The target was large ribosomal subunit protein uL29 from Gammaproteobacteria, a small component of the bacterial ribosome.

Target sequence: MLAKEIREKSVKELITLLDETSIEYFKLKMQLTTGQLPTHRQVRESRKNIALIKTIINEKRLADGTE

The binder was an antibody Fv, with each chain numbered sequentially rather than by an antibody numbering scheme.

Starting design: VH: QVQLVQSGSELKKPGASVRISCKASGYTFDDDAMNWVRQAPGQGLEWMGWILVFVDVATYAQAFTGRFVFSLDTSVNTAYLQINSLEAGDTAVYYCARYNFSPHGRKEYWGQGTLVTVSS VL: QSALTQPPSASGSPGQSVTISCTGTSSDIGGYNYVSWYQQHPGSAPKLIIYEVSKRPSGVPDRFSGSKSGNTASLTVSGLQAEDEADYYCSSVTTKPRFVFGGGTKLTVL

Modelled complex:
Amino acid sequence: MLAKEIREKSVKELITLLDETSIEYFKLKMQLTTGQLPTHRQVRESRKNIALIKTIINEKRLADGTE
Amino acid sequence: QVQLVQSGSELKKPGASVRISCKASGYTFDDDAMNWVRQAPGQGLEWMGWILVFVDVATYAQAFTGRFVFSLDTSVNTAYLQINSLEAGDTAVYYCARYNFSPHGRKEYWGQGTLVTVSS
Amino acid sequence: QSALTQPPSASGSPGQSVTISCTGTSSDIGGYNYVSWYQQHPGSAPKLIIYEVSKRPSGVPDRFSGSKSGNTASLTVSGLQAEDEADYYCSSVTTKPRFVFGGGTKLTVL
């Protein structure tokens, strides 16, 4: 998932995307742990996407700064 | 031995806040989800949501998207549930529960429950 | 708030079998193989007795068995014993968002 595509979304949309991506991450972790997923690649990619979404949410919140 | 120990019962007035702790021992917080489950007196179990520990992301069931906050302090292996603006309908036992998946099966651990009583 | 329907009660005599149903939709029980069953005695936390429709955790007796057909999951308790008297809850992953419990079934051993 590209940072440009994520930055085009509102904070509300990104919170929804974070939730959806986090559920997918957990499903992949279950599949990996139970032997239904042969490699760690999909889990690592999902984790990277979560980290990127969290970073961009924080960037948008700082840009909107209310202090 | 894996154990989840929750903080003690609470008696609160409407409008107050409460924070329930759930301390894990016998394992380190890692790739697990910590679930929060409510059970009102004489009622069934309600899944409130979970917090994915490794990525530190909370997910809430729709009924719990406002006044309920999940958090972690991984330095002391503790999960927290905070309930703000308490209402009489929040009177319930609150459980933390951990899933652990392995090739040899699913293991779940439940805290003993924390009774929160909200009375006017 | 339960999306899964269970009978409110069930009963059987010692040594008999009882089956508890749990009915959902194609978006939960019908769509996933992540049905679980929990046993809860009064004053205690729930205990997982079945996961992934039909699997038993270590330490759960083989007289507990689970299955599903279409949108309905079933827990069967055979060789009923007095200690089986408890509340039983089914659960499933759902399409939106994540997880749901059934309303619970009080099992009485006569």

The site lay on the target's helices. One stretch contributed L18, D19, S22, I23, Y25, F26, K27, K29, M30, T33 and T34, and another contributed R47, I50 and K54, so hydrophobic side chains sat among polar and mostly positive ones. All structures and outcomes here reflect how a structure prediction model saw the interface, and none came from an experiment. The starting design could not be placed on the target with confidence.

## Round 1

Heavy-chain F54->G and V55->Y, both in CDR-H2, gave a variant predicted to bind worse than the starting design. The pair removed an aromatic ring, loosened the backbone and put a new ring one position along. Neither design had a reliable placement, so contacts could not explain the loss. The starting design remained the running best.

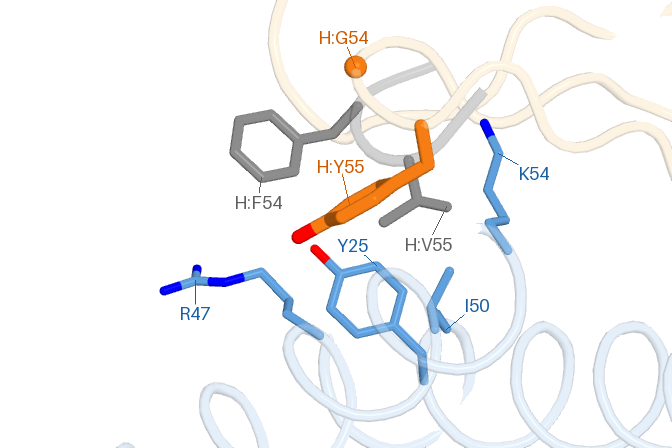
Heavy-chain F54->G and V55->Y near target Y25, R47, I50 and K54, with old side chains in gray, new ones in orange and target residues in blue. Each close-up shows one of several predicted models, with close polar atoms joined by dashes; some don't hold up in repeat predictions, and the text doesn't count them.

## Round 2

With heavy-chain Y99->F and F101->L in CDR-H3, the modelled interaction stayed about the same. Both mutations were conservative, one dropping a hydroxyl and the other trading a ring for a branched hydrophobic side chain. The placement was still uncertain, so the tie said little about what either position needed. Neither mutation was kept.

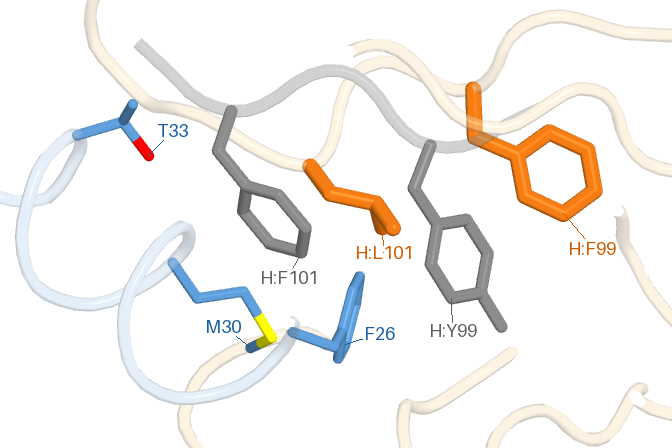
Heavy-chain Y99->F and F101->L with target F26, M30 and T33.

## Round 3

Heavy-chain L52->F in CDR-H2 and light-chain Y34->R in CDR-L1 weakened the modelled interaction. The first added bulk, and the second added positive charge against a site already rich in lysine and arginine. Repulsion was conceivable, but there were no dependable contacts to check it against. The running best did not change.

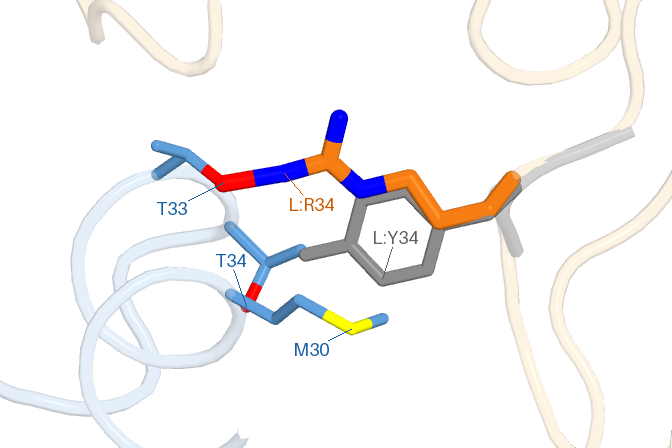
Light-chain Y34->R with target M30, T33 and T34, the old binder laid onto the new pose.

## Round 4

The variant carrying heavy-chain L52->Y and F54->D was predicted to bind worse. This was the second loss involving a ring at position 52 and the second involving removal of the ring at 54. Each had come with another mutation and without a settled pose, so the cause stayed open. Both mutations were dropped.

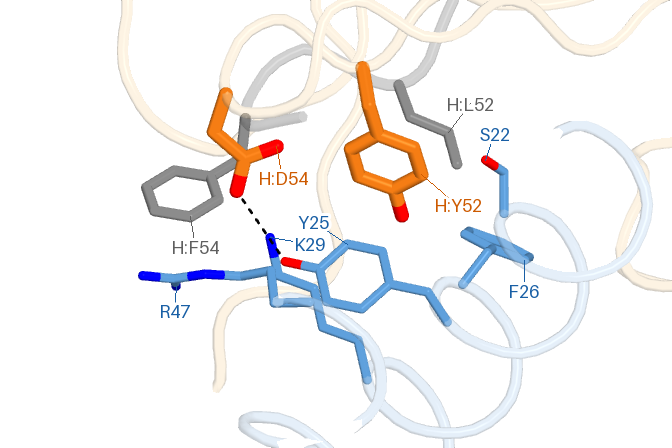
Heavy-chain L52->Y and F54->D with target S22, Y25, F26, K29 and R47.

## Round 5

Heavy-chain V57->A and Y99->R were combined with light-chain Y34->R, and the modelled interaction got weaker. Two aromatic residues became positively charged and a valine was trimmed, which may have left less hydrophobic surface to offer the target. No trustworthy pose supported that reading. The starting design stayed the running best.

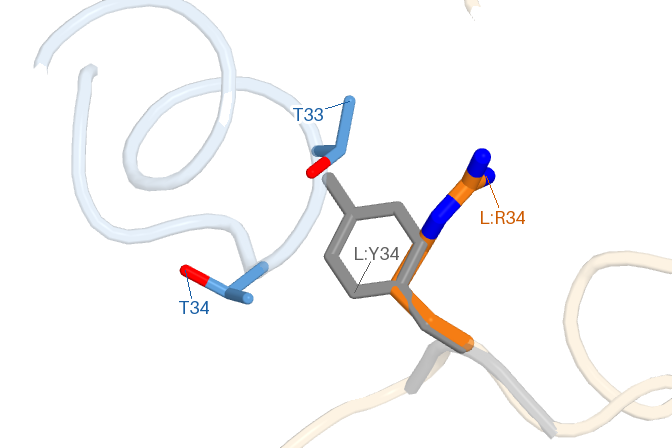
Light-chain Y34->R with target T33 and T34, the old binder laid onto the new pose.

## Round 6

Heavy-chain K107->L in CDR-H3 and light-chain P97->M in CDR-L3 produced a design predicted to bind far better. The Fv now had a credible placement, in which light-chain M97 lay against target I23, F26, K27 and M30. Methionine is long, flexible and nonpolar, which suits a patch formed by three hydrophobic residues and the aliphatic stem of a lysine. Proline has much less reach and also constrains its loop.

Heavy-chain L107 made no consistent contact with the target. The contacts therefore pointed toward M97, although losing a positive charge or reshaping CDR-H3 could also have helped, and the mutations were never separated. Both were carried forward in the new running best.

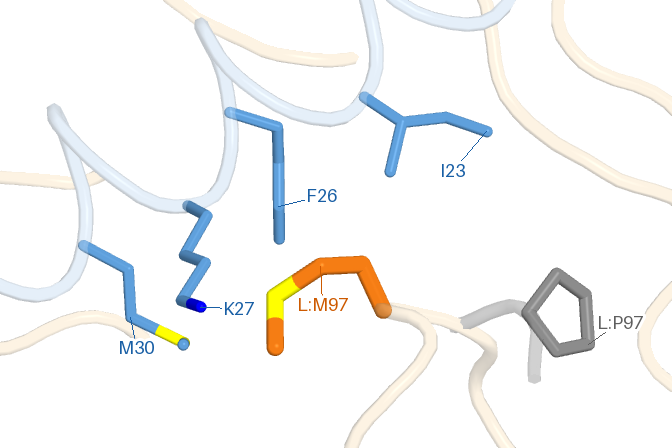
Light-chain P97->M with target I23, F26, K27 and M30, the old binder laid onto the new pose.

## Round 7

After heavy-chain D31->V, V55->I and F101->V, the modelled interaction was far weaker. In the running best, heavy-chain D31 in CDR-H1 had formed salt bridges with target K29 and R47 and a hydrogen bond to Y25. Heavy-chain V55 had rested on target Y25 and I50, with a backbone hydrogen bond to K54. Heavy-chain F101 had covered target F26, K29 and M30, with a backbone hydrogen bond to T33.

The variant lost its reliable placement. Valine could supply neither the charge of aspartate nor the broad face of phenylalanine, so those two changes looked more disruptive than the extra carbon at 55, though none was isolated. All were discarded.

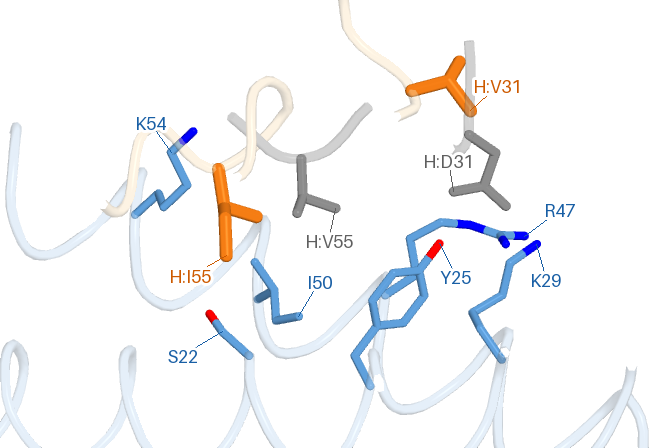
Heavy-chain V55->I and D31->V with target S22, Y25, K29, R47, I50 and K54.

## Round 8

Heavy-chain A33->I and F101->E, together with light-chain Y32->D, gave a variant predicted to bind far worse. Heavy-chain A33 had only grazed target F26, and light-chain Y32 had only grazed target K27. The new acids might have seemed a match for the nearby lysines, but no convincing pose emerged. Glutamate at 101 would have put a charge beside target F26 and M30, and isoleucine at 33 may have crowded F26. Either could have contributed, and the running best stood.

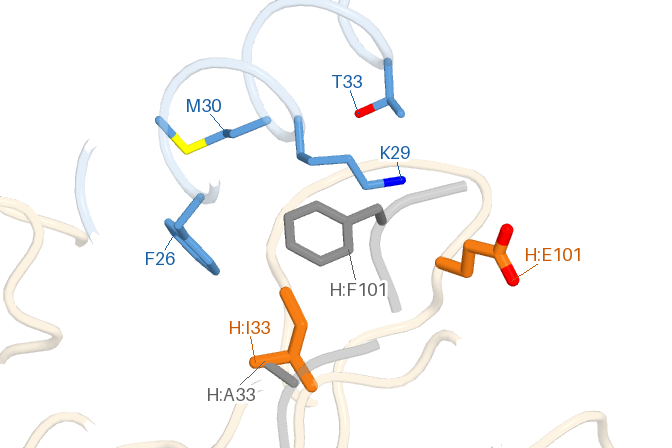
Heavy-chain F101->E and A33->I with target F26, K29, M30 and T33, the variant laid onto the earlier design's pose.

## Round 9

The modelled interaction got much weaker with heavy-chain V55->Y and P103->L. Heavy-chain Y55 kept the valine's contacts with target Y25, I50 and K54 and added R47, but its neighbors let go. Heavy-chain F54 lost target R47, D56 lost its backbone hydrogen bond to target K54, and V57 lost target S22. Heavy-chain L103 also gave up the proline's slight contact with target T33.

New packing of heavy-chain A33 against target F26, and of heavy-chain W50 against target S22 and I23, did not compensate. The larger ring may have displaced CDR-H2, showing how one residue can gain contacts while its loop loses them. Neither mutation was kept.

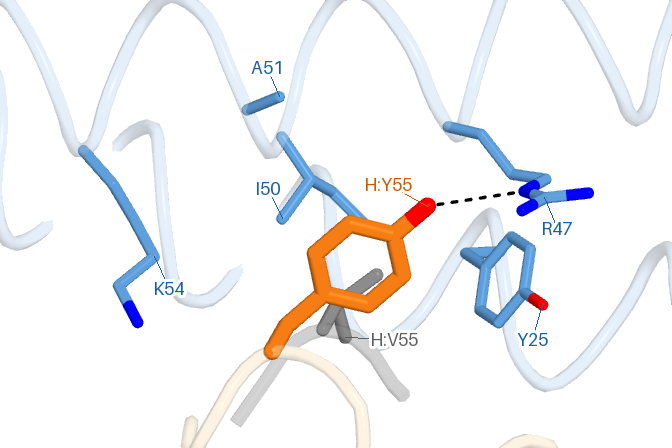
Heavy-chain V55->Y with target Y25, R47, I50, A51 and K54.

## Round 10

Heavy-chain T59->W, Y99->N and F101->T left the Fv predicted to bind far worse. Heavy-chain Y99 and F101 had both leaned on target F26, while T59 in CDR-H2 had brushed target D19 and I23. The variant could no longer be placed with confidence. Replacing two rings with small polar side chains probably stripped the cover from F26, and tryptophan may have been too large for position 59. The running best was retained.

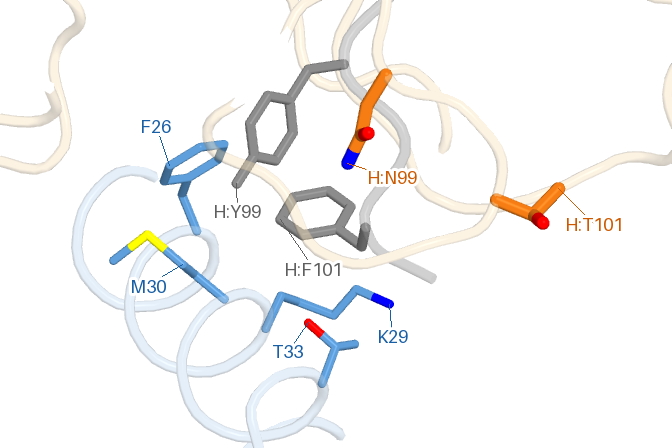
Heavy-chain F101->T and Y99->N with target F26, K29, M30 and T33, the variant laid onto the earlier design's pose.

## Round 11

A large weakening of the modelled interaction followed heavy-chain D31->Q, T59->R and F101->D, and the pose again became uncertain. Glutamine can form hydrogen bonds but lacks the charge that heavy-chain D31 had offered target K29 and R47. Aspartate at 101 removed the ring from the hydrophobic patch, and arginine at 59 showed no sign of a rescue through target D19. Every small or acidic replacement of F101 in this running best had now accompanied a large loss, always alongside other mutations. These three were dropped too.

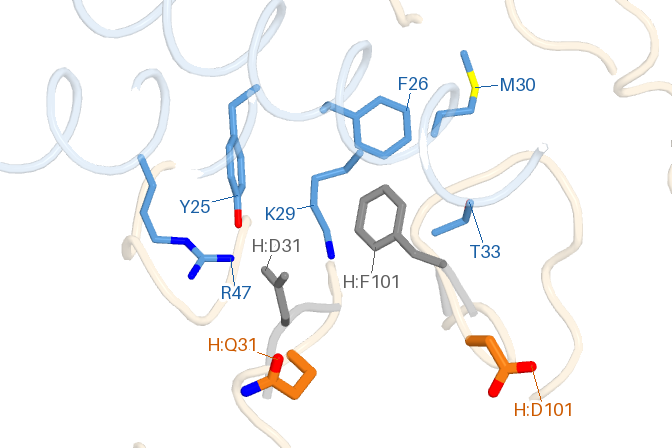
Heavy-chain F101->D and D31->Q with target Y25, F26, K29, M30, T33 and R47, the variant laid onto the earlier design's pose.

## Round 12

With heavy-chain D56->A and light-chain Y34->H, the design was predicted to bind worse. Heavy-chain D56 had made a backbone hydrogen bond to target K54, whereas alanine held no lasting contact. Since alanine has the same backbone groups, the aspartate may have helped by shaping the loop or by attracting the lysine. Light-chain Y34 had reached target M30 and T34, but the smaller histidine reached only M30. Both edges of the interface gave something up, and neither mutation was carried forward.

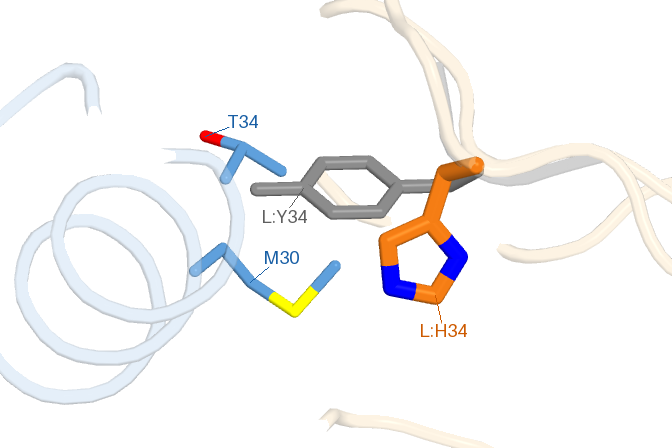
Light-chain Y34->H with target M30 and T34, the old binder laid onto the new pose.

## Round 13

Heavy-chain F101->W and P103->Y made the modelled interaction weaker. Tryptophan preserved the phenylalanine's contacts with target F26, K29 and M30 and its backbone hydrogen bond to T33, consistent with a large hydrophobic side chain holding the pose here. Tyrosine at 103 lost the proline's faint contact with target T33. That small difference did not clearly explain the result, and a tighter fit at 101 or the loss of proline's rigidity could have mattered. The running best was unchanged.

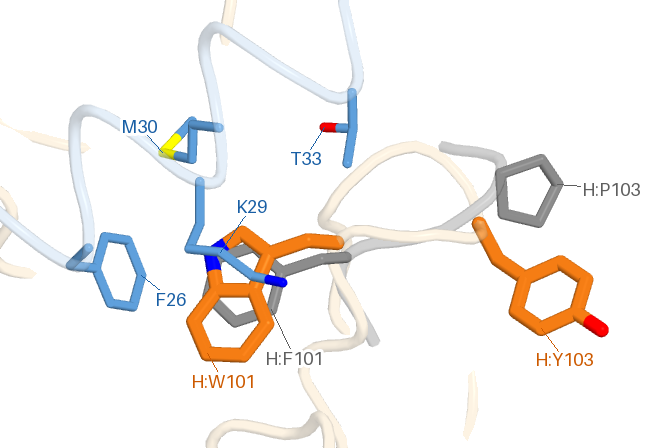
Heavy-chain F101->W and P103->Y with target F26, K29, M30 and T33.

## Round 14

The pair heavy-chain V57->L and P103->L was predicted to bind worse. Valine at 57 had nestled against target L18, S22 and K54, while leucine kept the first two and exchanged K54 for I50. Heavy-chain L103 again had no persistent contact.

All three variants lacking P103 had lost ground, hinting that the proline supported the shape of CDR-H3. Round 9 shared P103->L and fell further, which suggested that V55->Y was more costly than V57->L. Both of this round's mutations were set aside.

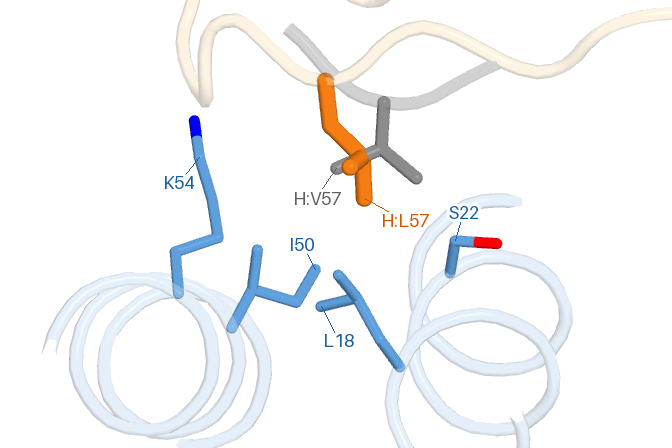
Heavy-chain V57->L with target L18, S22, I50 and K54.

## Round 15

Heavy-chain T59->I and S102->N, with light-chain F99->W in CDR-L3, strengthened the modelled interaction. Where threonine had only skimmed target D19 and I23, heavy-chain I59 sat firmly against both. Isoleucine keeps threonine's branched shape while adding nonpolar surface, a plausible match for I23 without the length of the tryptophan or arginine tried earlier.

Light-chain W99 met target F26, as the phenylalanine had, and heavy-chain N102 remained in marginal contact with target T33. Heavy-chain A33 and L52 now packed against target F26, although L52 left target S22. The fit around I23 and F26 appeared closer, but no single mutation could be credited. All three entered the running best.

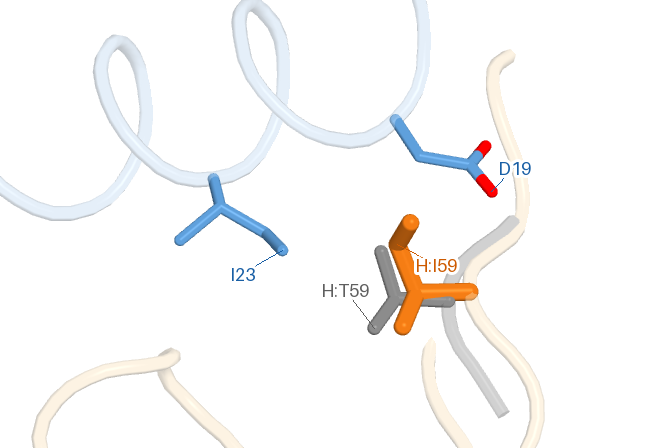
Heavy-chain T59->I with target D19 and I23.

## The final design

The round 15 design was the best overall, carrying heavy-chain T59->I, S102->N and K107->L and light-chain P97->M and F99->W. It was predicted to bind far better than the starting design, with moderate confidence in the interface.

Final design: VH: QVQLVQSGSELKKPGASVRISCKASGYTFDDDAMNWVRQAPGQGLEWMGWILVFVDVAIYAQAFTGRFVFSLDTSVNTAYLQINSLEAGDTAVYYCARYNFNPHGRLEYWGQGTLVTVSS VL: QSALTQPPSASGSPGQSVTISCTGTSSDIGGYNYVSWYQQHPGSAPKLIIYEVSKRPSGVPDRFSGSKSGNTASLTVSGLQAEDEADYYCSSVTTKMRWVFGGGTKLTVL

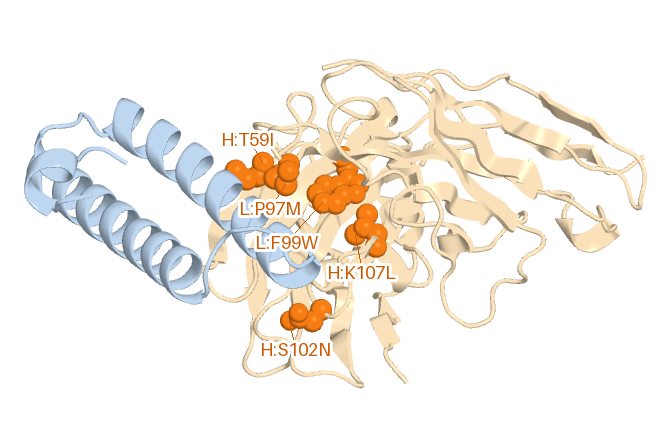
The whole final complex, with the target in pale blue, the binder in pale orange and side chains that differ from the start as orange spheres.

## What the target wants

The predictions favored a hydrophobic enclosure around target F26, extending to I23 and M30. Heavy-chain A33, W50, L52, Y99 and F101 and light-chain M97 and W99 all met F26, with heavy-chain I59 against I23 and light-chain Y34 against M30. The preferred side chains were a flexible nonpolar one at light-chain 97, a branched nonpolar one at heavy-chain 59, and aromatic rings at heavy-chain 99 and 101 and light-chain 34 and 99.

Around that core, the predictions favored an acid at heavy-chain 31 for target K29, and compact valines at heavy-chain 55 and 57 facing target Y25, I50 and L18. Heavy-chain F54 lay against target R47. Backbone hydrogen bonds tied heavy-chain V55 and D56 to target K54, heavy-chain F101 to target T33, and light-chain T95 to target K27.

Because mutations always came in groups, the warnings apply to patterns more than to single residues. The predictions went against small or charged side chains at heavy-chain 99 and 101, extra bulk at heavy-chain 52, 55 and 57, and the loss of heavy-chain D31, D56 or P103. They favored keeping charge at the rim and filling the hydrophobic center without crowding the loops around it.